# Substitutions in a minibinder against a YbaK domain protein

The target is the YbaK/aminoacyl-tRNA synthetase-associated domain-containing protein from Thermoprotei.

Target sequence: MMKVWREVVEDVNVEVLEFDDTVETVEKASRLSGYPPQMIIKTLLTRSDDNEYMIFIVRGDRRIDHGKVEKYFKKKIFLAKPDEVKRFLGADVGAVTPLSSKIKTLKIIVDPMILEHEYIICGGGSLNRLYKIKTTDLIKYLNPQIIDLFK

Starting minibinder: NRLVEKYQRQIAELERAYDRKAADLEKERRIVKARVDELEDIARREGPEVRARELAEWQARLRALYNAAADLEDGYQQIYRELKSKERAAA

The predicted pose of the binder on its target:
Amino acid sequence: MMKVWREVVEDVNVEVLEFDDTVETVEKASRLSGYPPQMIIKTLLTRSDDNEYMIFIVRGDRRIDHGKVEKYFKKKIFLAKPDEVKRFLGADVGAVTPLSSKIKTLKIIVDPMILEHEYIICGGGSLNRLYKIKTTDLIKYLNPQIIDLFK
Amino acid sequence: NRLVEKYQRQIAELERAYDRKAADLEKERRIVKARVDELEDIARREGPEVRARELAEWQARLRALYNAAADLEDGYQQIYRELKSKERAAA
Repeated sequence: MMKVWREVVEDVNVEVLEFDDTVETVEKASRLSGYPPQMIIKTLLTRSDDNEYMIFIVRGDRRIDHGKVEKYFKKKIFLAKPDEVKRFLGADVGAVTPLSSKIKTLKIIVDPMILEHEYIICGGGSLNRLYKIKTTDLIKYLNPQIIDLFK
Repeated sequence: NRLVEKYQRQIAELERAYDRKAADLEKERRIVKARVDELEDIARREGPEVRARELAEWQARLRALYNAAADLEDGYQQIYRELKSKERAAA
């Protein structure tokens, strides 16, 4: 059962999708919400080999292209471990939301492919919630670098 | 709680296994990357066709290593989430 209502989160208008079950993966989020993986985004914390932390916003059917990242930044990156996610973002891995003041303190790289959709689905700050948000509102909130470092 | 401690041990073992495999892949990646860089330099100095087949072969090996590293990360995250879910249920 999915409950739907509107809220303002971090001064951004969202539609909240709340579920009886967890929605902590793209597969579960897609199956329970009915939205395709192409409309769902992942918010990934990474650490570089010189210990810089960055956020990658990735369309649900895509992944970080590590070769492109290394060519662009001249650094190797690694997916942050769950304890790093908790320390830096204050959230469990499956509960991360891009509508976070903590995320805004980091360099943010966004997959240009998310711009194909007027709305996207992202983490809602808990294991059983998602936000549906206008894509341009998310971009305005994050003020990110939009670079195709994905595949 | 003995069950919680069991899952915590399994998570710790998962992380150690991941770290070992990731370190091995990174070591191989550095070697392969150095060779790709060398062949790319030859292509810039002597022309793109001079060692083109060899460059393509090493580039494919590098891509495979990046893919293997990404698959390892995905697998680690999947198993971590499963174990963490069991730990929460046992608490």

All structures and binding effects described here come from computation, and none has been measured.

## 1. R63E

Problem: R63E reverses a charge in the binder's second helix. The starting design cannot be placed reliably on the target, so the arginine has no assignable contacts. What does glutamate do here?

Solution: Predicted binding is far stronger, and this variant becomes the working design. Binder E63 forms a salt bridge with target K151, although it also lies near the negative D65 of the target. Arginine was probably repelled by the lysine, and replacing that repulsion with attraction seems to outweigh the nearby like charge.

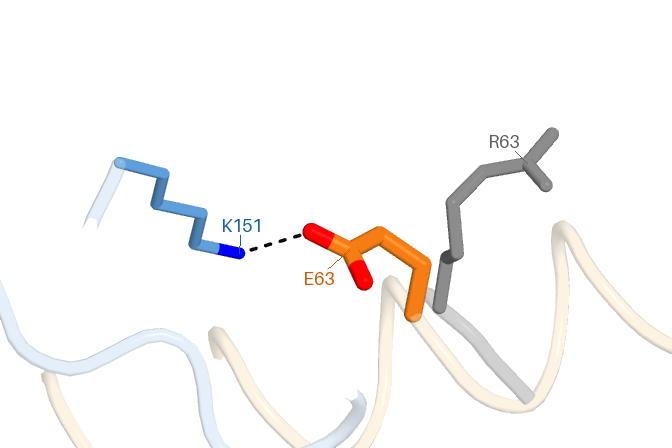
Binder substitution R63E beside target K151, with the old side chain gray, the new one orange and the target blue. Only one of the repeated predictions is pictured each time, with dashes for its possible hydrogen bonds; a bond that most other predictions lack is treated as absent in the text.

## 2. D19Q

Problem: Binder D19, in the first helix, makes a salt bridge with target K81. What follows when D19Q puts a longer, neutral side chain there?

Solution: The modelled interaction gets much weaker, so D19 stays. The variant has no dependable position on the target. Glutamine can form hydrogen bonds but offers lysine no opposite charge, which suggests that this salt bridge helps anchor the first helix.

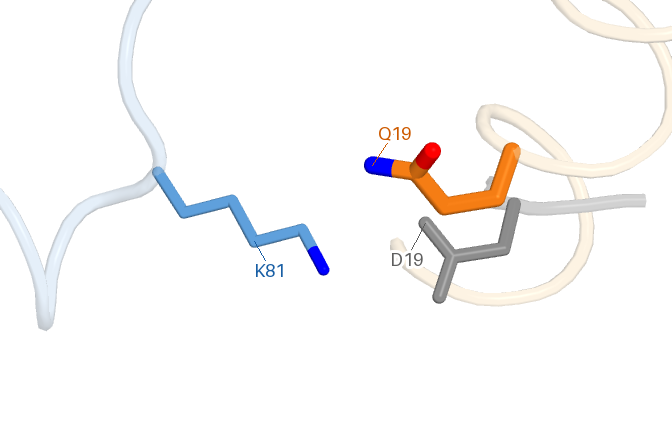
Binder substitution D19Q with target K81.

## 3. Y66F

Problem: In the second helix, binder Y66 rests against target H66, G67 and K76 and hydrogen-bonds to target E70. Y66F keeps the ring and removes the hydroxyl. How does the variant compare?

Solution: The substitution is computed to be highly unfavorable, and tyrosine is retained. No reliable bound arrangement emerges with phenylalanine. The likely cause is the missing hydrogen bond to target E70, whose carboxylate would face a nonpolar ring edge instead of a donor.

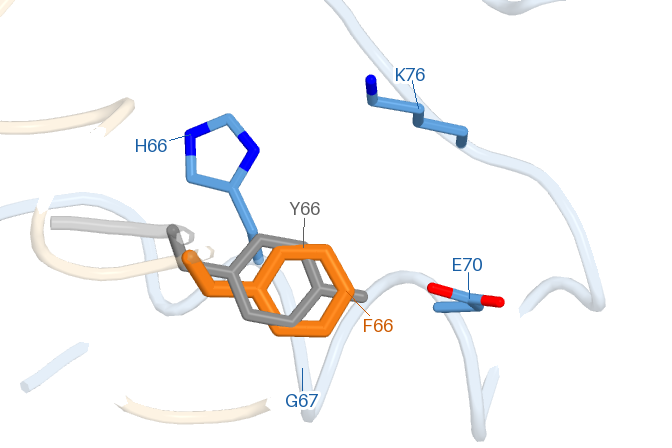
Binder substitution Y66F among target H66, G67, E70 and K76.

## 4. E73Y

Problem: Binder E73, in the second helix, lies against target L79 and hydrogen-bonds to its backbone. What is the effect of E73Y, which exchanges the acid for an aromatic side chain?

Solution: Predicted binding is improved, and E73Y joins R63E in the working design. The tyrosine still contacts target L79, while its hydrogen bond goes to the backbone of target A80. A broad ring probably suits the nonpolar leucine better than a carboxylate does.

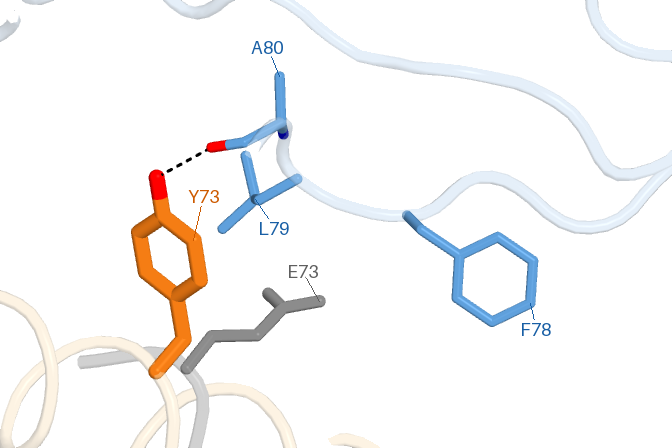
Binder substitution E73Y next to target F78, L79 and A80.

## 5. E26S

Problem: Binder E26 reaches from the first helix to lie against target F78. E26S makes the side chain short and uncharged. How does predicted binding respond?

Solution: The predicted effect is strongly negative, and the working design keeps E26. The variant cannot be positioned on the target with any certainty. Serine may be too small to cover the phenylalanine, though this substitution alone cannot separate size from charge.

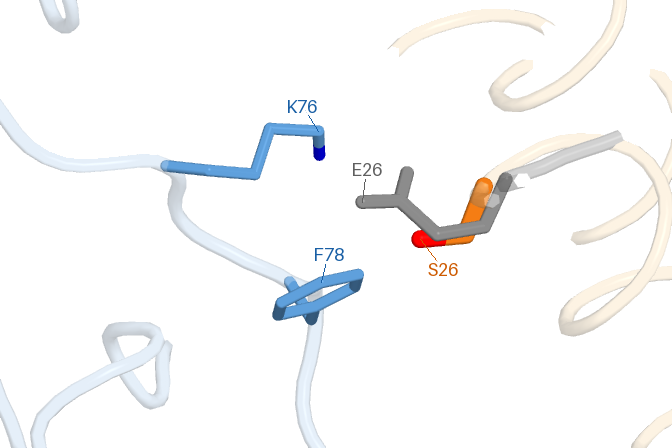
Binder substitution E26S, overlaid on the working design's pose, with target K76 and F78.

## 6. N67D

Problem: Binder N67, in the second helix, hydrogen-bonds to target K151. What happens when N67D adds a negative charge in nearly the same shape?

Solution: Predicted binding is essentially unchanged, so N67 remains. The aspartate forms a salt bridge with target K151. That lysine already pairs with binder E63, so another acid may add too little to offset the cost of drawing it away from water.

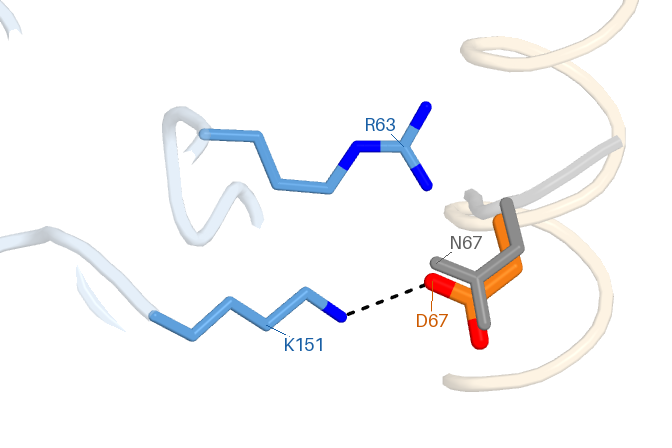
Binder substitution N67D with target R63 and K151.

## 7. Q77M

Problem: Binder Q77, in the second helix, only grazes target P82 and V93. Q77M replaces its amide with a nonpolar side chain of similar length. What is the result?

Solution: The modelled interaction gets stronger, and Q77M is carried forward with R63E/E73Y. Methionine settles against both target residues. Proline and valine present hydrocarbon surfaces, which a flexible, hydrophobic side chain probably fits better than a polar amide.

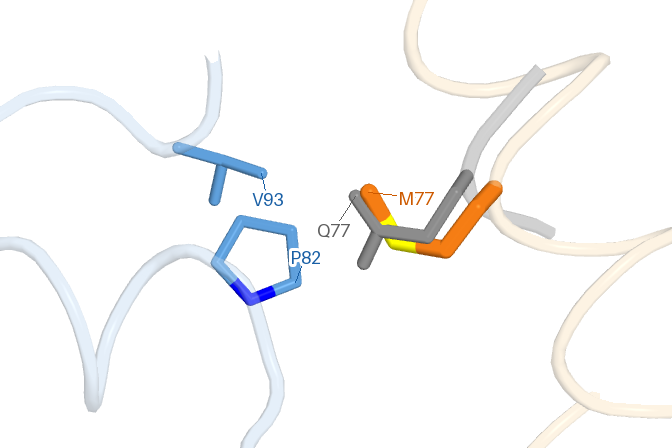
Binder substitution Q77M beside target P82 and V93.

## 8. Y73F

Problem: Binder Y73 touches target L79 and hydrogen-bonds to the backbone of target A80. Does removing its hydroxyl through Y73F matter?

Solution: The predicted effect is about neutral, and tyrosine stays. Phenylalanine sits against target L79 and A80 without the hydrogen bond. This suggests that the earlier gain at position 73 comes mainly from the ring.

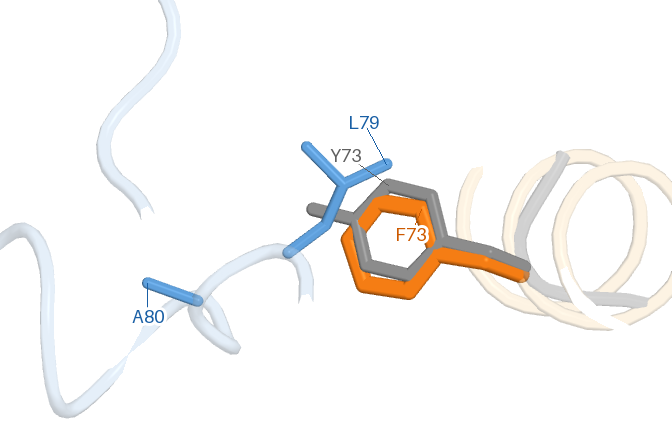
Binder substitution Y73F with target L79 and A80.

## 9. A70S

Problem: Binder A70, in the second helix, makes glancing contact with target R63. What does A70S do by adding a hydroxyl?

Solution: Predicted binding stays about the same, and the substitution is not adopted. Serine brushes target R63 and H66. Both small side chains apparently engage the target too lightly for their difference in polarity to count.

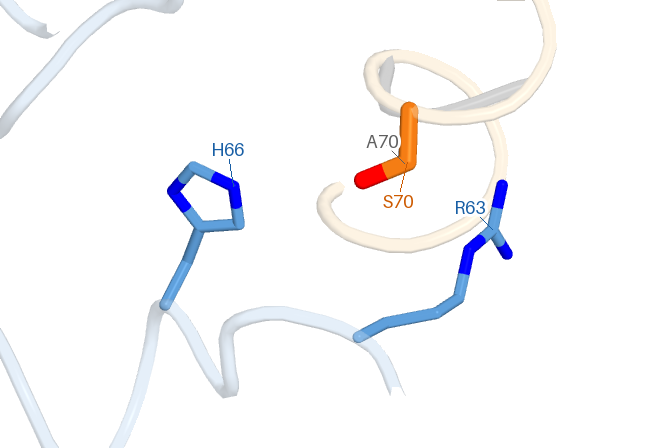
Binder substitution A70S near target R63 and H66.

## 10. D71Q

Problem: Binder D71, in the second helix, forms a salt bridge with target R63. How does the design fare when D71Q takes the charge away?

Solution: The modelled interaction is about as strong as before, and D71 is kept. Glutamine has no lasting target contact. Elsewhere, binder Y76 gains contact with target K81, binder E63 is no longer near target D65, and binder N67 loses its hydrogen bond to target K151. These shifts may offset one another, or the salt bridge may simply contribute little.

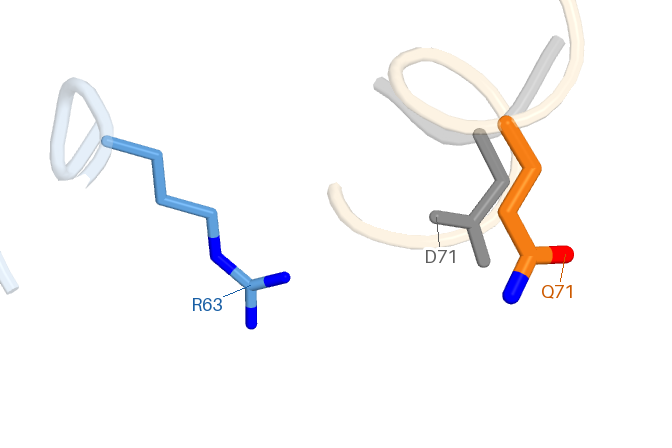
Binder substitution D71Q with target R63.

## 11. E15D

Problem: In the first helix, binder E15 lies along target K81 and forms a salt bridge with it, close to the like charge of target D83. What comes of shortening the acid with E15D?

Solution: There is little change in predicted binding, so E15 stays. Aspartate scarcely reaches target K81, while binder Y76 comes into contact with that lysine. The salt bridge from position 15 seems dispensable, perhaps because binder D19 also pairs with target K81.

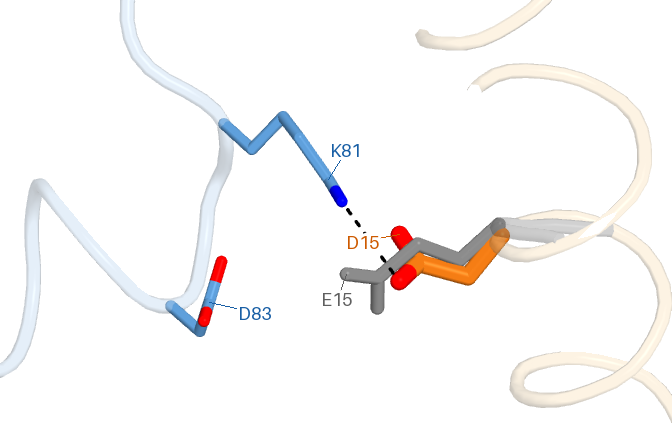
Binder substitution E15D beside target K81 and D83.

## 12. E15Q

Problem: E15Q preserves the length of binder E15 but removes the charge that pairs with target K81 and sits near target D83. Which way, if any, does the balance tip?

Solution: The substitution is computed to be roughly neutral and is not carried forward. Glutamine still leans on target K81, with neither the salt bridge nor the repulsion. Those losses may cancel, and together with E15D this points to a tolerant position.

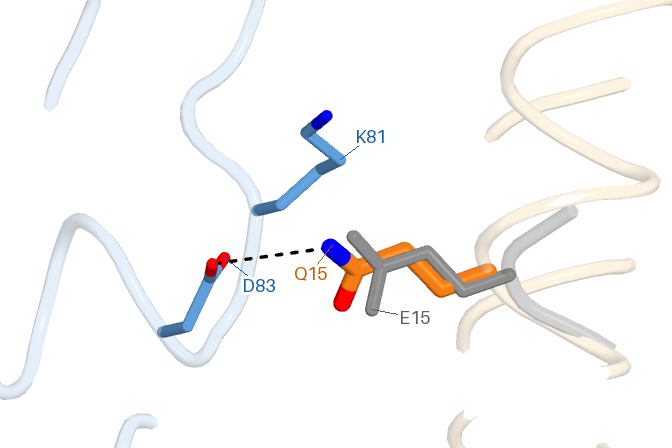
Binder substitution E15Q beside target K81 and D83.

## 13. R81K

Problem: Binder R81, late in the second helix, rests on target E24 and T25. What changes when R81K carries the positive charge on a smaller group?

Solution: Predicted binding is effectively unchanged, and arginine remains. Lysine hydrogen-bonds to the backbone of target E24 and contacts both that residue and target V93. Binder Y80 also meets target V93, while binder Y66 loses touch with target G67. Either long, basic side chain appears to suit these target loops.

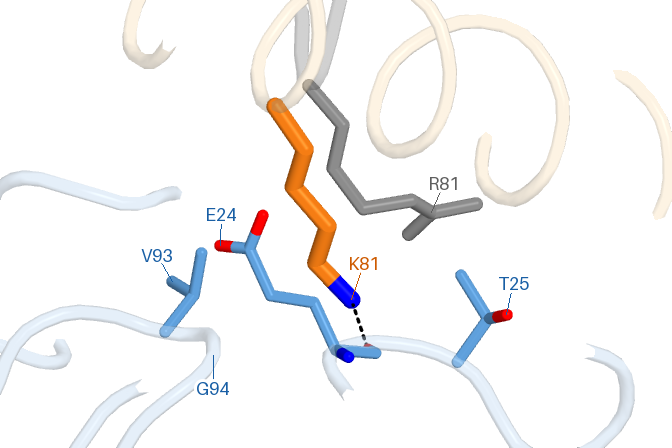
Binder substitution R81K among target E24, T25, V93 and G94.

## 14. Y76S

Problem: Binder Y76, in the second helix, lies against target P82. Y76S keeps a hydroxyl but drops the ring. How does this variant fare?

Solution: Predicted binding is greatly reduced, so Y76 is retained. Serine makes no persistent target contact. Binder E15 also loses its packing and salt bridge with target K81, and binder R88 parts from target L127. Since position 15 tolerates change, the likelier cause is the loss of the ring against proline, which may also steady the wider interface.

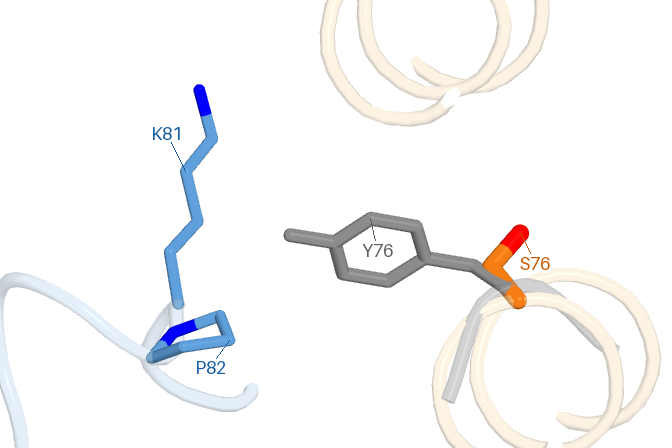
Binder substitution Y76S with target K81 and P82.

## 15. E26N

Problem: Binder E26 contacts target F78. What happens when E26N places a somewhat shorter, neutral amide at this first-helix position?

Solution: The modelled interaction holds roughly steady, and E26 stays. Asparagine maintains the contact with target F78, and binder R29 no longer sits near the like charge of target K76. Serine and asparagine are both uncharged, so their different outcomes suggest that enough bulk to reach the ring matters more than charge.

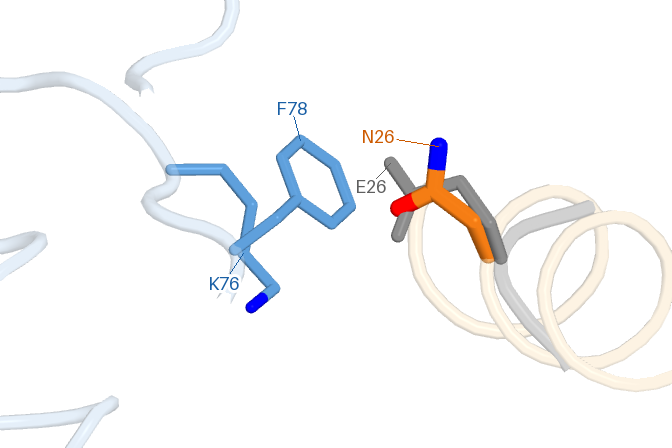
Binder substitution E26N near target K76 and F78.

## 16. R2P

Problem: Binder R2, at the start of the first helix, has no stable contact with the target. What is the effect of introducing proline through R2P?

Solution: Predicted binding is much the same, and R2 is kept. Proline likewise makes no regular target contact. It often disrupts the middle of a helix but is probably tolerated here because the first turn does not need its backbone to donate a hydrogen bond.

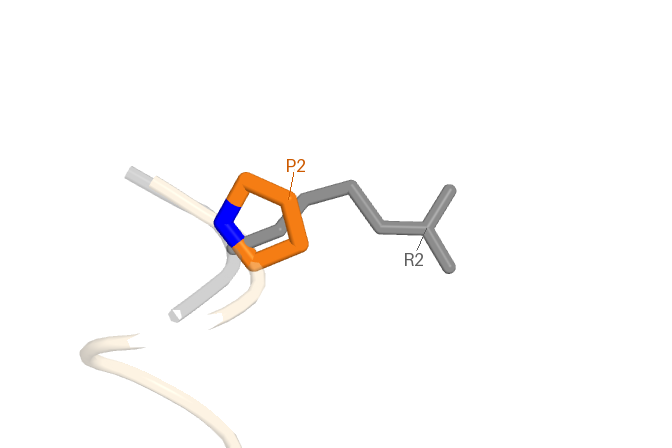
Binder substitution R2P, with no target residue near enough to be drawn.

## The resulting design

The best design overall carries R63E/E73Y/Q77M. Its predicted binding is far stronger than that of the start, and its interface is modelled with confidence.

Final sequence: NRLVEKYQRQIAELERAYDRKAADLEKERRIVKARVDELEDIARREGPEVRARELAEWQARLEALYNAAADLYDGYMQIYRELKSKERAAA

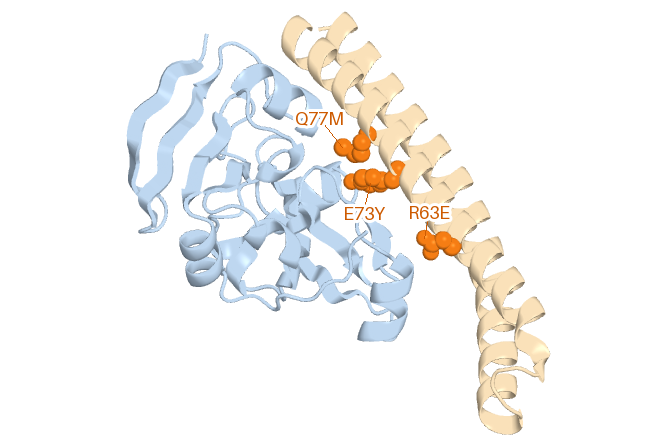
The whole final complex, with the target pale blue, the binder pale orange and the side chains of R63E/E73Y/Q77M as orange spheres.

## What this target wants from a binder

The predictions favor acids facing the target's lysines: binder E63 at target K151 and binder D19 at target K81. They also favor tyrosine at binder position 66, where the ring meets target H66, G67 and K76 and the hydroxyl bonds to target E70.

Along target F78 to P82, and at target V93, the preference is for side chains large enough to cover the surface. Binder position 73 takes tyrosine or phenylalanine against target L79, Y76 sets a ring against target P82, and M77 offers hydrophobic contact to target P82 and V93. Binder position 26 reaches target F78 with either glutamate or asparagine.

The predictions argue against arginine at binder position 63, glutamine at 19, phenylalanine at 66 and serine at 26 or 76. Binder positions 2, 15, 67, 70, 71 and 81 accept the substitutions tried with little computed effect, so a salt bridge seen in a model is not by itself a sign that a position carries the interface.